# A nanobody interface on an Acinetobacter Xre family antitoxin

A phenylalanine on a helix near the N-terminus marks this site on the target, the Xre family antitoxin of a toxin-antitoxin system from an unclassified Acinetobacter. All structures and outcomes described here were predicted by a structural model and, though plausible, have not been verified by experiment.

Target sequence: MSSIAIQPDPKTFLAQAVFKAADQLGLSKTQLTSLIGWELNTIQQMENSAKLDPSSPQGESALLLIRLYQGLSAQMSDDPEWISNFMNTFNTASGDIPVQQIQTREGLVKVLNIVEAIKNR

Starting nanobody (VHH), numbered sequentially along the chain: QVQLQESGGGLVAAGGSLRLSCAASGNTSNIKIMGWYRQAPGKERELVASIIGRSIILYADSVKGRFTISRDNAKNTVYLAMASLKPEDTAVYYCAASKGEFTNIDTIFRGDMDYWGQGTQVTVSS

Predicted structure:
């Protein structure tokens, strides 16, 4: 009987986590491709067997997206209305609507910084 | 600052079920990750299940389909429902929580969590 690693593979884990985070933040798969840089067909094919290298540019963006979800989820009782309202309402501190803003890495960092400033004060 | 209290462990026959609970108290704001780990005698502590926020859930391959992690937001409590228990599941089970960010996957994978409970023994007899 061969011994197989029982622990999750980090690349598989990251891929699964980013798809769930995007869904929870209200990003469509098309909007996720704008941030990650994957082709839409690639995302659709990869959901069951996807791997995402945490050290790649795509992996770094995925980690930031998951971190944004963590910050929003931790603030309230995981109220879906609150997260949706935050993501879809113009934010004066970030200067734009967060869900539009996070489709680029630079915008994602800006929104993340605002959320983490609220959480960690 | 955060205290974690596990309950629900015990002795159970193979094939049986148990439900572990972990209540968080103290300064529980900003807890971003909660999870269950286990340590069998003579072995390293290993991840069993983790929950990030409310809905991002990870399981160790050895427990997929048998264990379910869940969180009661109103009570700051996380649960581990264990079914189809095997003697190999015998271990001390620890609740853990972190205020750290998810950007370090090793936090979850390697158990670099900020807060730990005292552990609850689960023993599965053959």
């Amino acid at each position: 009987m061969s011994s197989i690693a029982i622990q999750p593979d980090p690349k598989t884990f990251l891929a699964q986590a980013v798809f769930k985070a995007a869904d929870q933040l209200g990003l469509s798969k098309t909007q996720l491709t704008s941030l990650i840089g994957w082709e839409l067909n690639t995302i659709q094919q990869m959901e069951n067997s996807a791997k995402l290298d945490p050290s790649s540019p795509q992996g770094e963006s995925a980690l930031l997206l998951i971190r944004l979800y963590q910050g929003l989820s931790a603030q309230m009782s995981d109220d879906p209305e609150w997260i949706s309202n935050f993501m879809n309402t113009f934010n004066t501190a970030s200067g734009d609507i967060p869900v539009q803003q996070i489709q680029t890495r630079e915008g994602l960092v800006k929104v993340l910084n605002i959320v983490e400033a609220i959480k960690n004060r | 600052q955060v205290q974690l209290q596990e309950s629900g462990g015990g002795l159970v026959a193979a094939g049986g079920s148990l439900r572990l609970s972990c209540a968080a108290s103290g300064n529980t704001s900003n807890i971003k990750i909660m999870g269950w780990y286990r340590q069998a005698p003579g072995k390293e502590r290993e991840l069993v299940a983790s929950i990030i926020g409310r809905s991002i859930i990870l399981y160790a391959d050895s427990v997929k389909g048998r264990f379910t992690i869940s969180r009661d937001n109103a009570k700051n409590t996380v649960y581990l429902a264990m079914a189809s228990l095997k003697p190999e599941d015998t271990a001390v089970y620890y609740c853990a929580a972190s205020k750290g960010e998810f950007t370090n996957i090793d936090t979850i994978f390697r158990g670099d969590m900020d807060y730990w409970g005292q552990g609850t023994q689960v023993t599965v007899s053959s």

In the starting model, binder residues L58, F102, I105 and I108 surrounded that phenylalanine, target F13. The binder's CDR2 loop also lay against target Y69, while CDR3 reached target R67 and Q70.

## The F13 patch and its borders

The first variant combined N30Y, R54S and I105F, and scored about level with the start. Binder Y30 traded a hydrogen bond to the target's K119 backbone for packing against A74, Q75 and K119. Binder S54 kept its backbone bond to target Y69 but lost D78, and the bulkier F105 stayed on target F13 and L14 while leaving P10. None of these mutations was kept.

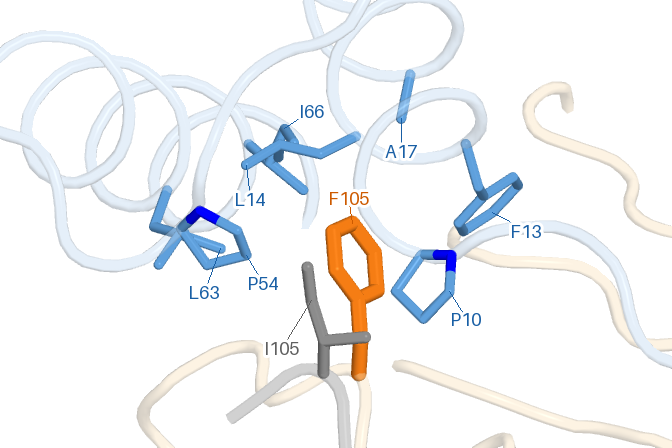
I105F near target P10, F13 and L14, with the old side chain in gray, the new one in orange and target residues in blue. Here and below, any dashes link polar atoms that lie close in one sampled model; the text follows the consensus of the predictions, so the two can differ.

With L58G and Y59T in CDR2, the modelled interface deteriorated. Binder L58 had rested on target F13, and Y59 had grazed target P8, but the variant could not be placed reliably. Stripping hydrophobic cover from F13 was a plausible cause, although the two mutations were not separated.

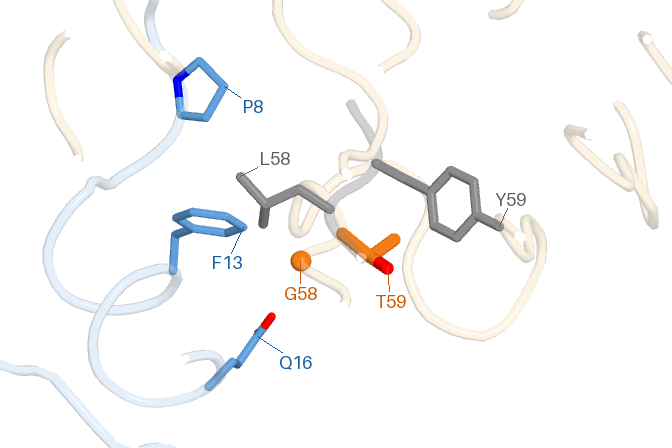
L58G and Y59T beside target P8, F13 and Q16.

Y59N and T103A made no appreciable difference to the score and were set aside. Binder N59 only brushed target P8 and F13, while A103 gave up the threonine's packing against target R67. Neither original side chain seemed essential, which cast more suspicion on L58G in the previous variant.

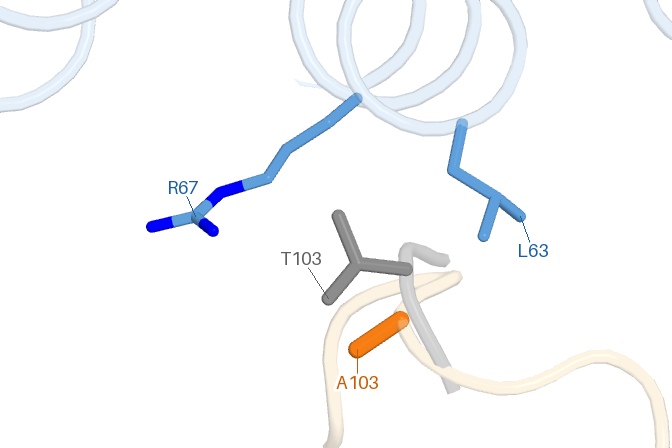
T103A with target L63 and R67.

Pairing S55N with E101D left the modelled interaction about as strong as before. Binder N55 still hydrogen-bonded to target Q24 and, through its backbone, to Y69, though the serine's side-chain bond to Y69 disappeared. The shorter binder D101 preserved both the salt bridge to target R67 and the potentially repulsive approach to E116. The start remained the best design so far.

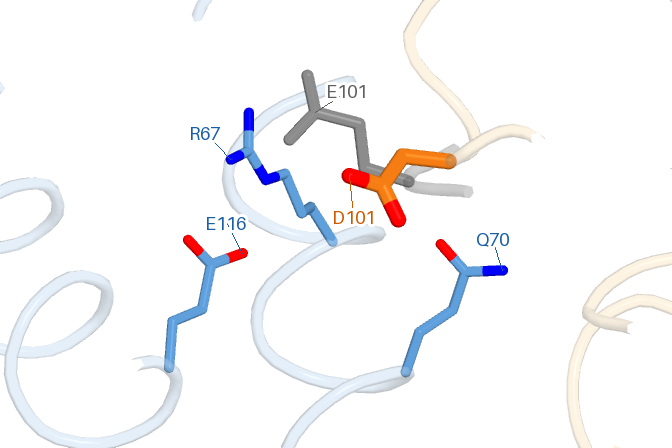
E101D among target R67, Q70 and E116.

## CDR2 and CDR3 along the Y69 and Q70 helix

A variant carrying R54G and F109Q was far inferior by the score. Binder R54 had contacted target Y69 and D78, and F109 had lain against target P8; no dependable arrangement emerged after the change. Glycine may have loosened CDR2, or polar glutamine may have been a poor partner for the proline ring.

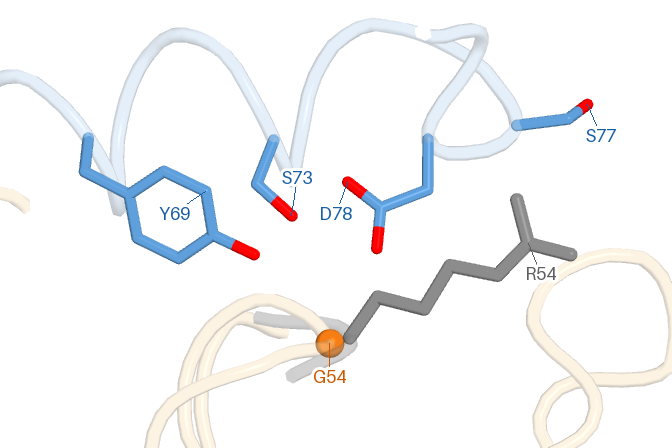
R54G laid onto the earlier design's pose, near target Y69, S73 and D78.

R54K, G100T and F102V together produced little net change in the score and were not retained. Binder K54 made backbone hydrogen bonds to target Y69 and S73, while T100, like the glycine, scarcely reached target Q70. Binder V102 lost the ring's contacts with target F13, L63 and I66 but held its backbone bond to Q70. These main-chain bonds may explain why positions 54 and 102 tolerated different side chains.

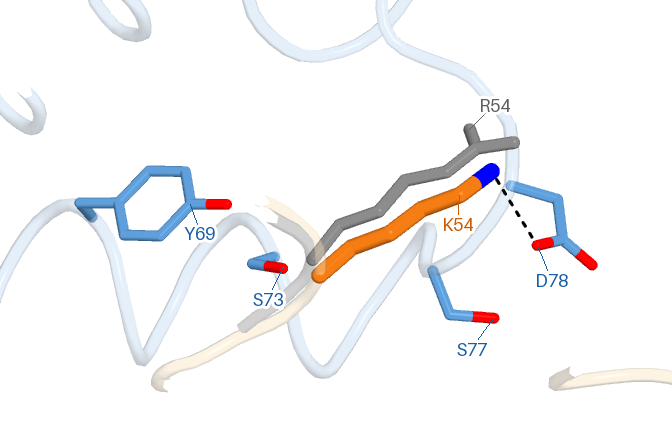
R54K alongside target Y69, S73, S77 and D78.

The score also held roughly steady under N30S, R54K and I56V. Binder S30 lost the bond to target K119, whereas K54 formed a salt bridge with target D78. Binder V56 covered target A17, K20, A21 and Y69 just as isoleucine had, suggesting that either aliphatic residue fitted there. The starting sequence stayed in place.

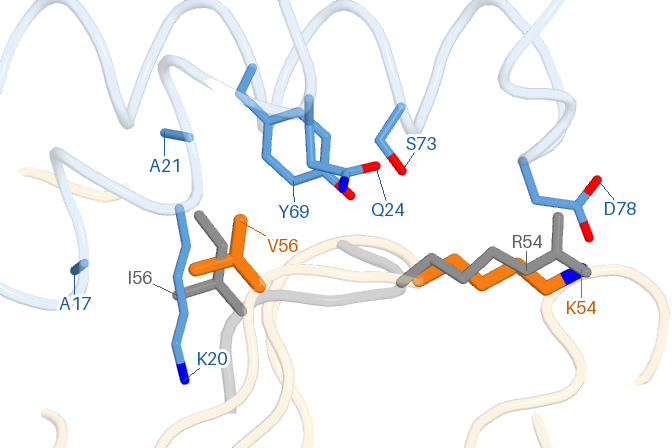
R54K and I56V with target A17, K20, A21, Y69 and D78.

When G53Q, L58Y and F102I were introduced, the modelled interaction got weaker. Binder G53 had sat just within reach of target Y69 and S73, and both L58 and F102 had touched target F13. Larger residues at 53 and 58 might have crowded the interface, but without a trustworthy pose the cause remained open.

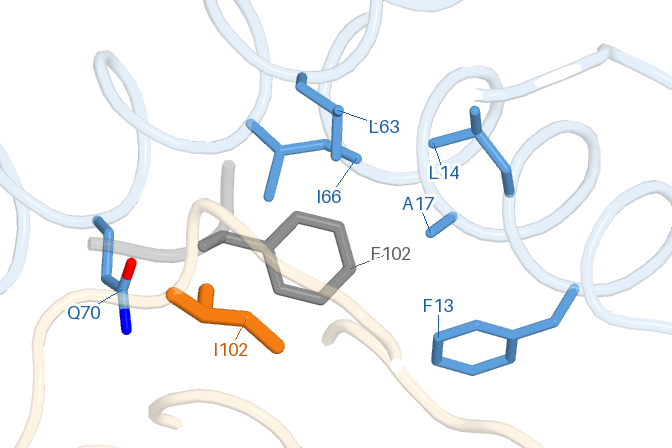
F102I amid target F13, L63, I66 and Q70.

## The P8 loop and the D78 edge

T103D and F109T, both in CDR3, improved the modelled interface. Binder D103 left target R67 and only skimmed L63, while T109 packed against both target P8 and F13, where phenylalanine had packed against P8 alone. Binder L47 gained target F13 as F102 lost it, and binder L58 spread onto target Q16 and A17. A compact residue at 109 may have let this face settle closer, though neither mutation was tested alone. Both were carried forward.

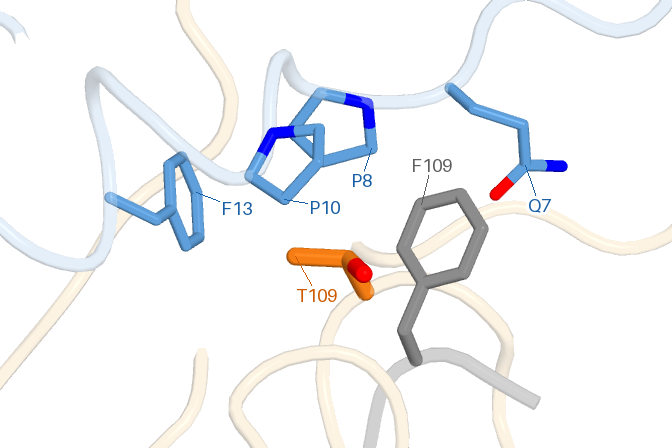
F109T next to target Q7, P8, P10 and F13.

Adding K32Q, R54K and F102I gave a design superior by the score, and it became the best design so far. Binder Q32 stayed on target Q70 while shedding a positive charge near target K119. Binder K54 exchanged the arginine's contacts in the parent design, with target S73, M76 and S77, for a salt bridge to D78, keeping its backbone bond to Y69. Binder I102 retained target L63 and I66 and added packing on Q70. Better charge matching was a plausible contributor, but R54K and F102I had each appeared earlier in variants that brought no gain.

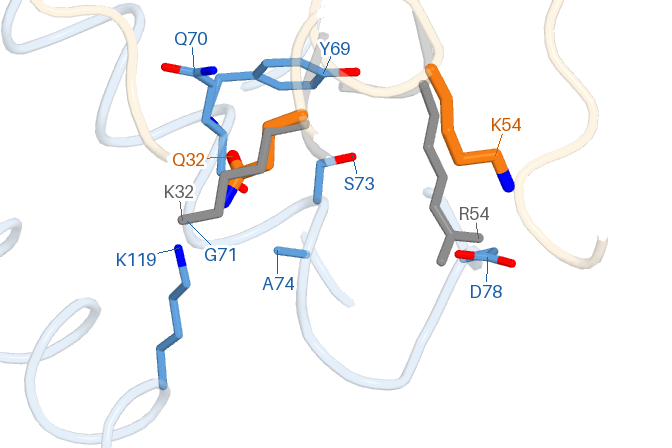
R54K and K32Q with target Y69, Q70, D78 and K119.

## CDR2 and the rim of the site

The modelled interface deteriorated sharply with N30W, I52W and R110L. Binder N30 had made only glancing contact with target K119, I52 had nestled against target I66 and Q70, and R110 had leaned on target Q7. The variant found no convincing placement. Tryptophan may have been too large for the central position 52, though the other mutations could also have contributed.

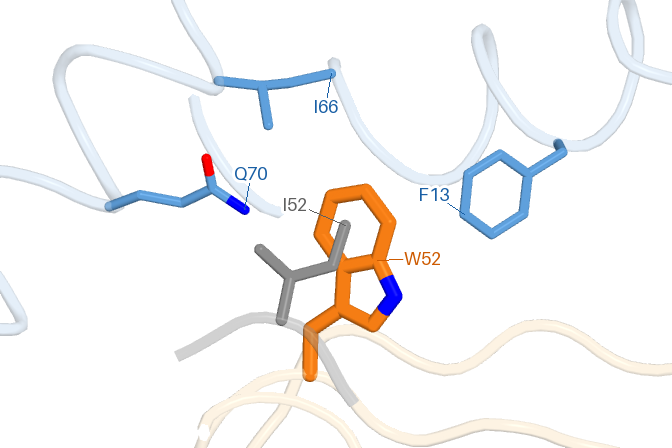
I52W facing target F13, I66 and Q70.

N30D with S55I made the modelled interaction much weaker. Binder D30 had no lasting contact, and I55 kept the serine's packing on target Q24 and backbone bond to Y69. Elsewhere, binder I52 slipped off target I66. These modest differences did not account for so large a decline.

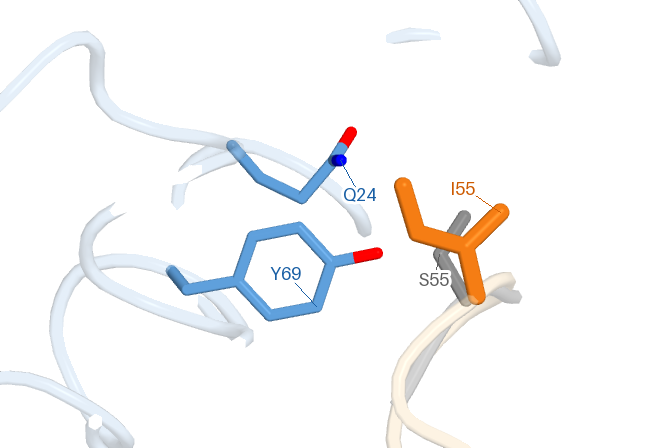
S55I beside target Q24 and Y69.

Combined instead with I57T and D106E, S55I gave a variant far inferior by the score to the best design so far. Binder I55 now also pressed on target Y69, T57 preserved the backbone bond to target K20, and E106 remained marginal near target P10. Packing was lost between binder L58 and target Q16, binder E101 and target Q70, and binder I102 and target L63. As the mutation shared by two steep declines, S55I was the likeliest cause.

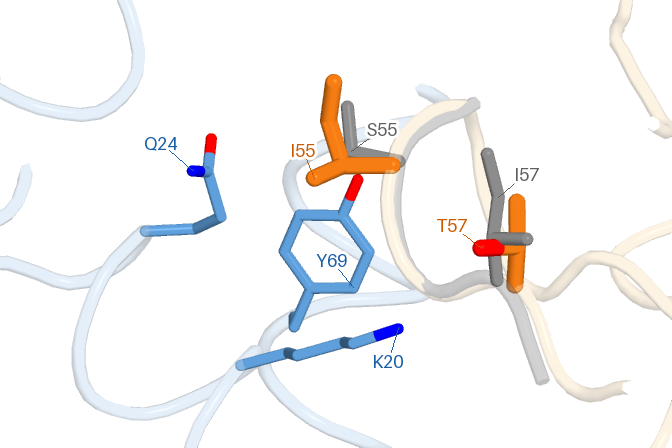
S55I and I57T near target K20, Q24 and Y69.

After I57V, T109W and R110Y, the modelled interface deteriorated greatly. Binder V57 maintained the backbone bond to target K20. Binder W109 added target D9 to the threonine's contacts, but Y110 let go of target Q7, and the binder's framework residues E44 and L47 came away from target A5 and P8, respectively. The large indole may have gained its contact by displacing its neighbours.

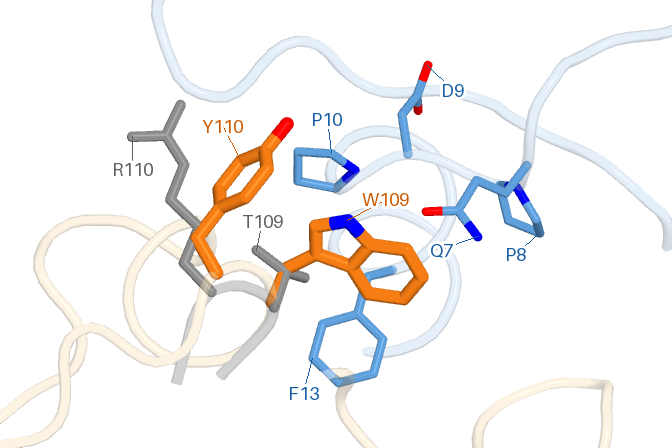
T109W and R110Y along target Q7, P8, D9, P10 and F13.

## The faces around R67 and A17

With S55G, E101V and N104S, the modelled interaction got stronger, and all three mutations were kept. Binder G55 gave up target Q24 but needed no side chain for its backbone bond to Y69. Binder V101 still packed against target R67 and Q70, losing the glutamate's salt bridge, by then with K119, along with its like charge near E116. Binder S104, like the asparagine, only grazed target L63. Reduced repulsion or an easier CDR2 turn could have supplied the gain.

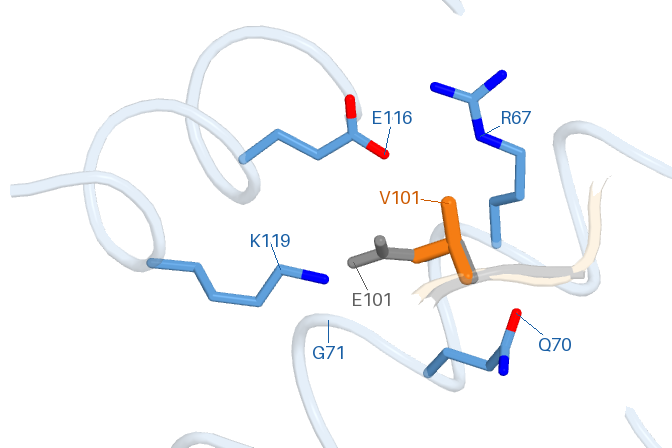
E101V among target R67, Q70, E116 and K119.

K99T and D103S scored about the same as the best design so far and were not adopted. Neither residue at binder position 99 engaged the target consistently, and position 103 stayed at the fringe of target L63. The backbone bond from binder G100 to target Q70 vanished without an evident net cost.

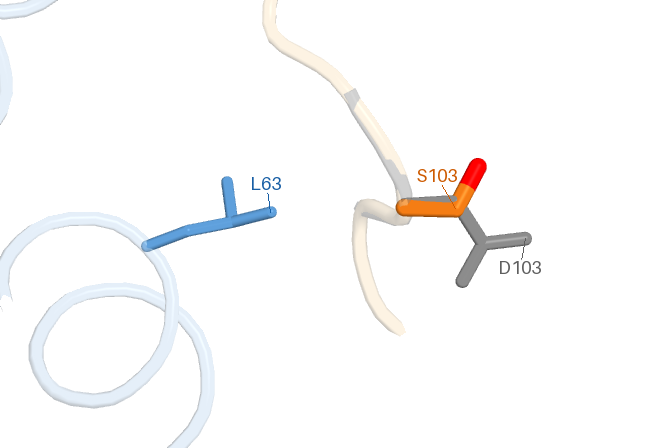
D103S next to target L63.

The pair G55T and L58K proved far inferior by the score. Binder L58 had stretched across target F13, Q16, A17 and K20, and the variant had no well-defined pose. Lysine would have put a charge on a largely nonpolar patch near target K20. Threonine, branched at the beta carbon like isoleucine, may also have strained the turn that bonded to target Y69.

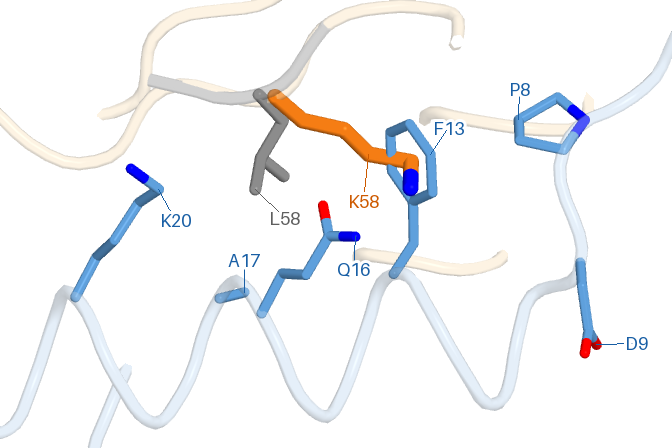
L58K laid onto the earlier design's pose, near target F13, Q16, A17 and K20.

Under L58R, V101T and I102Y, the modelled interaction weakened greatly. The replaced residues had spanned the target from F13 and A17 to L63, I66, R67 and Q70, and no new contacts could be assigned with confidence. Arginine again brought positive charge to binder position 58, while the other mutations added hydroxyl groups to packed surfaces. Any of these might have mattered.

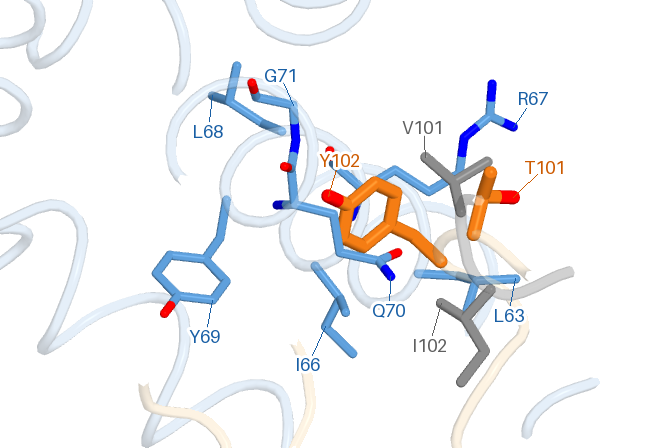
I102Y and V101T laid onto the earlier design's pose, by target L63, I66, R67 and Q70.

## The whole interface

The best design overall carried K32Q, R54K, S55G, E101V, F102I, T103D, N104S and F109T. It was far superior to the start by the score, and its interface was predicted with confidence.

Final sequence: QVQLQESGGGLVAAGGSLRLSCAASGNTSNIQIMGWYRQAPGKERELVASIIGKGIILYADSVKGRFTISRDNAKNTVYLAMASLKPEDTAVYYCAASKGVIDSIDTITRGDMDYWGQGTQVTVSS

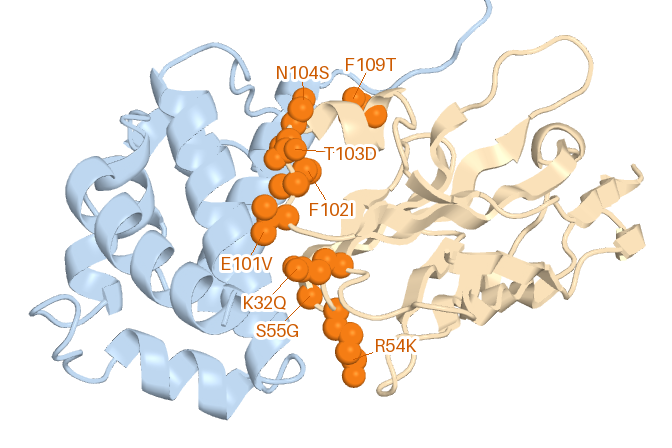
The final complex, with the target in pale blue, the binder in pale orange and side chains that differ from the start as orange spheres.

The predictions favored moderately sized, mostly aliphatic side chains around target F13, supplied by binder L47, L58, I105 and T109. Binder I56 extended this cover to target A17, K20, A21 and Y69, while binder I52, V101 and I102 lined the target helix from L63 to Q70. Backbone hydrogen bonds ran from binder positions 54 and 55 to target Y69, and from 100 and 102 to target Q70. The preferred combination also had glycine at 55, lysine at 54 beside target D78, and neutral residues at 32 and 101, near target K119 and E116.

The predictions disfavored every variant that replaced binder L58, put a beta-branched residue at 55, or introduced tryptophan at 52 or 109. Because mutations always came in groups, the recurring patterns at 58 and 55 gave the firmest guidance: keep the leucine over target F13, and avoid beta branching in the turn beside target Y69.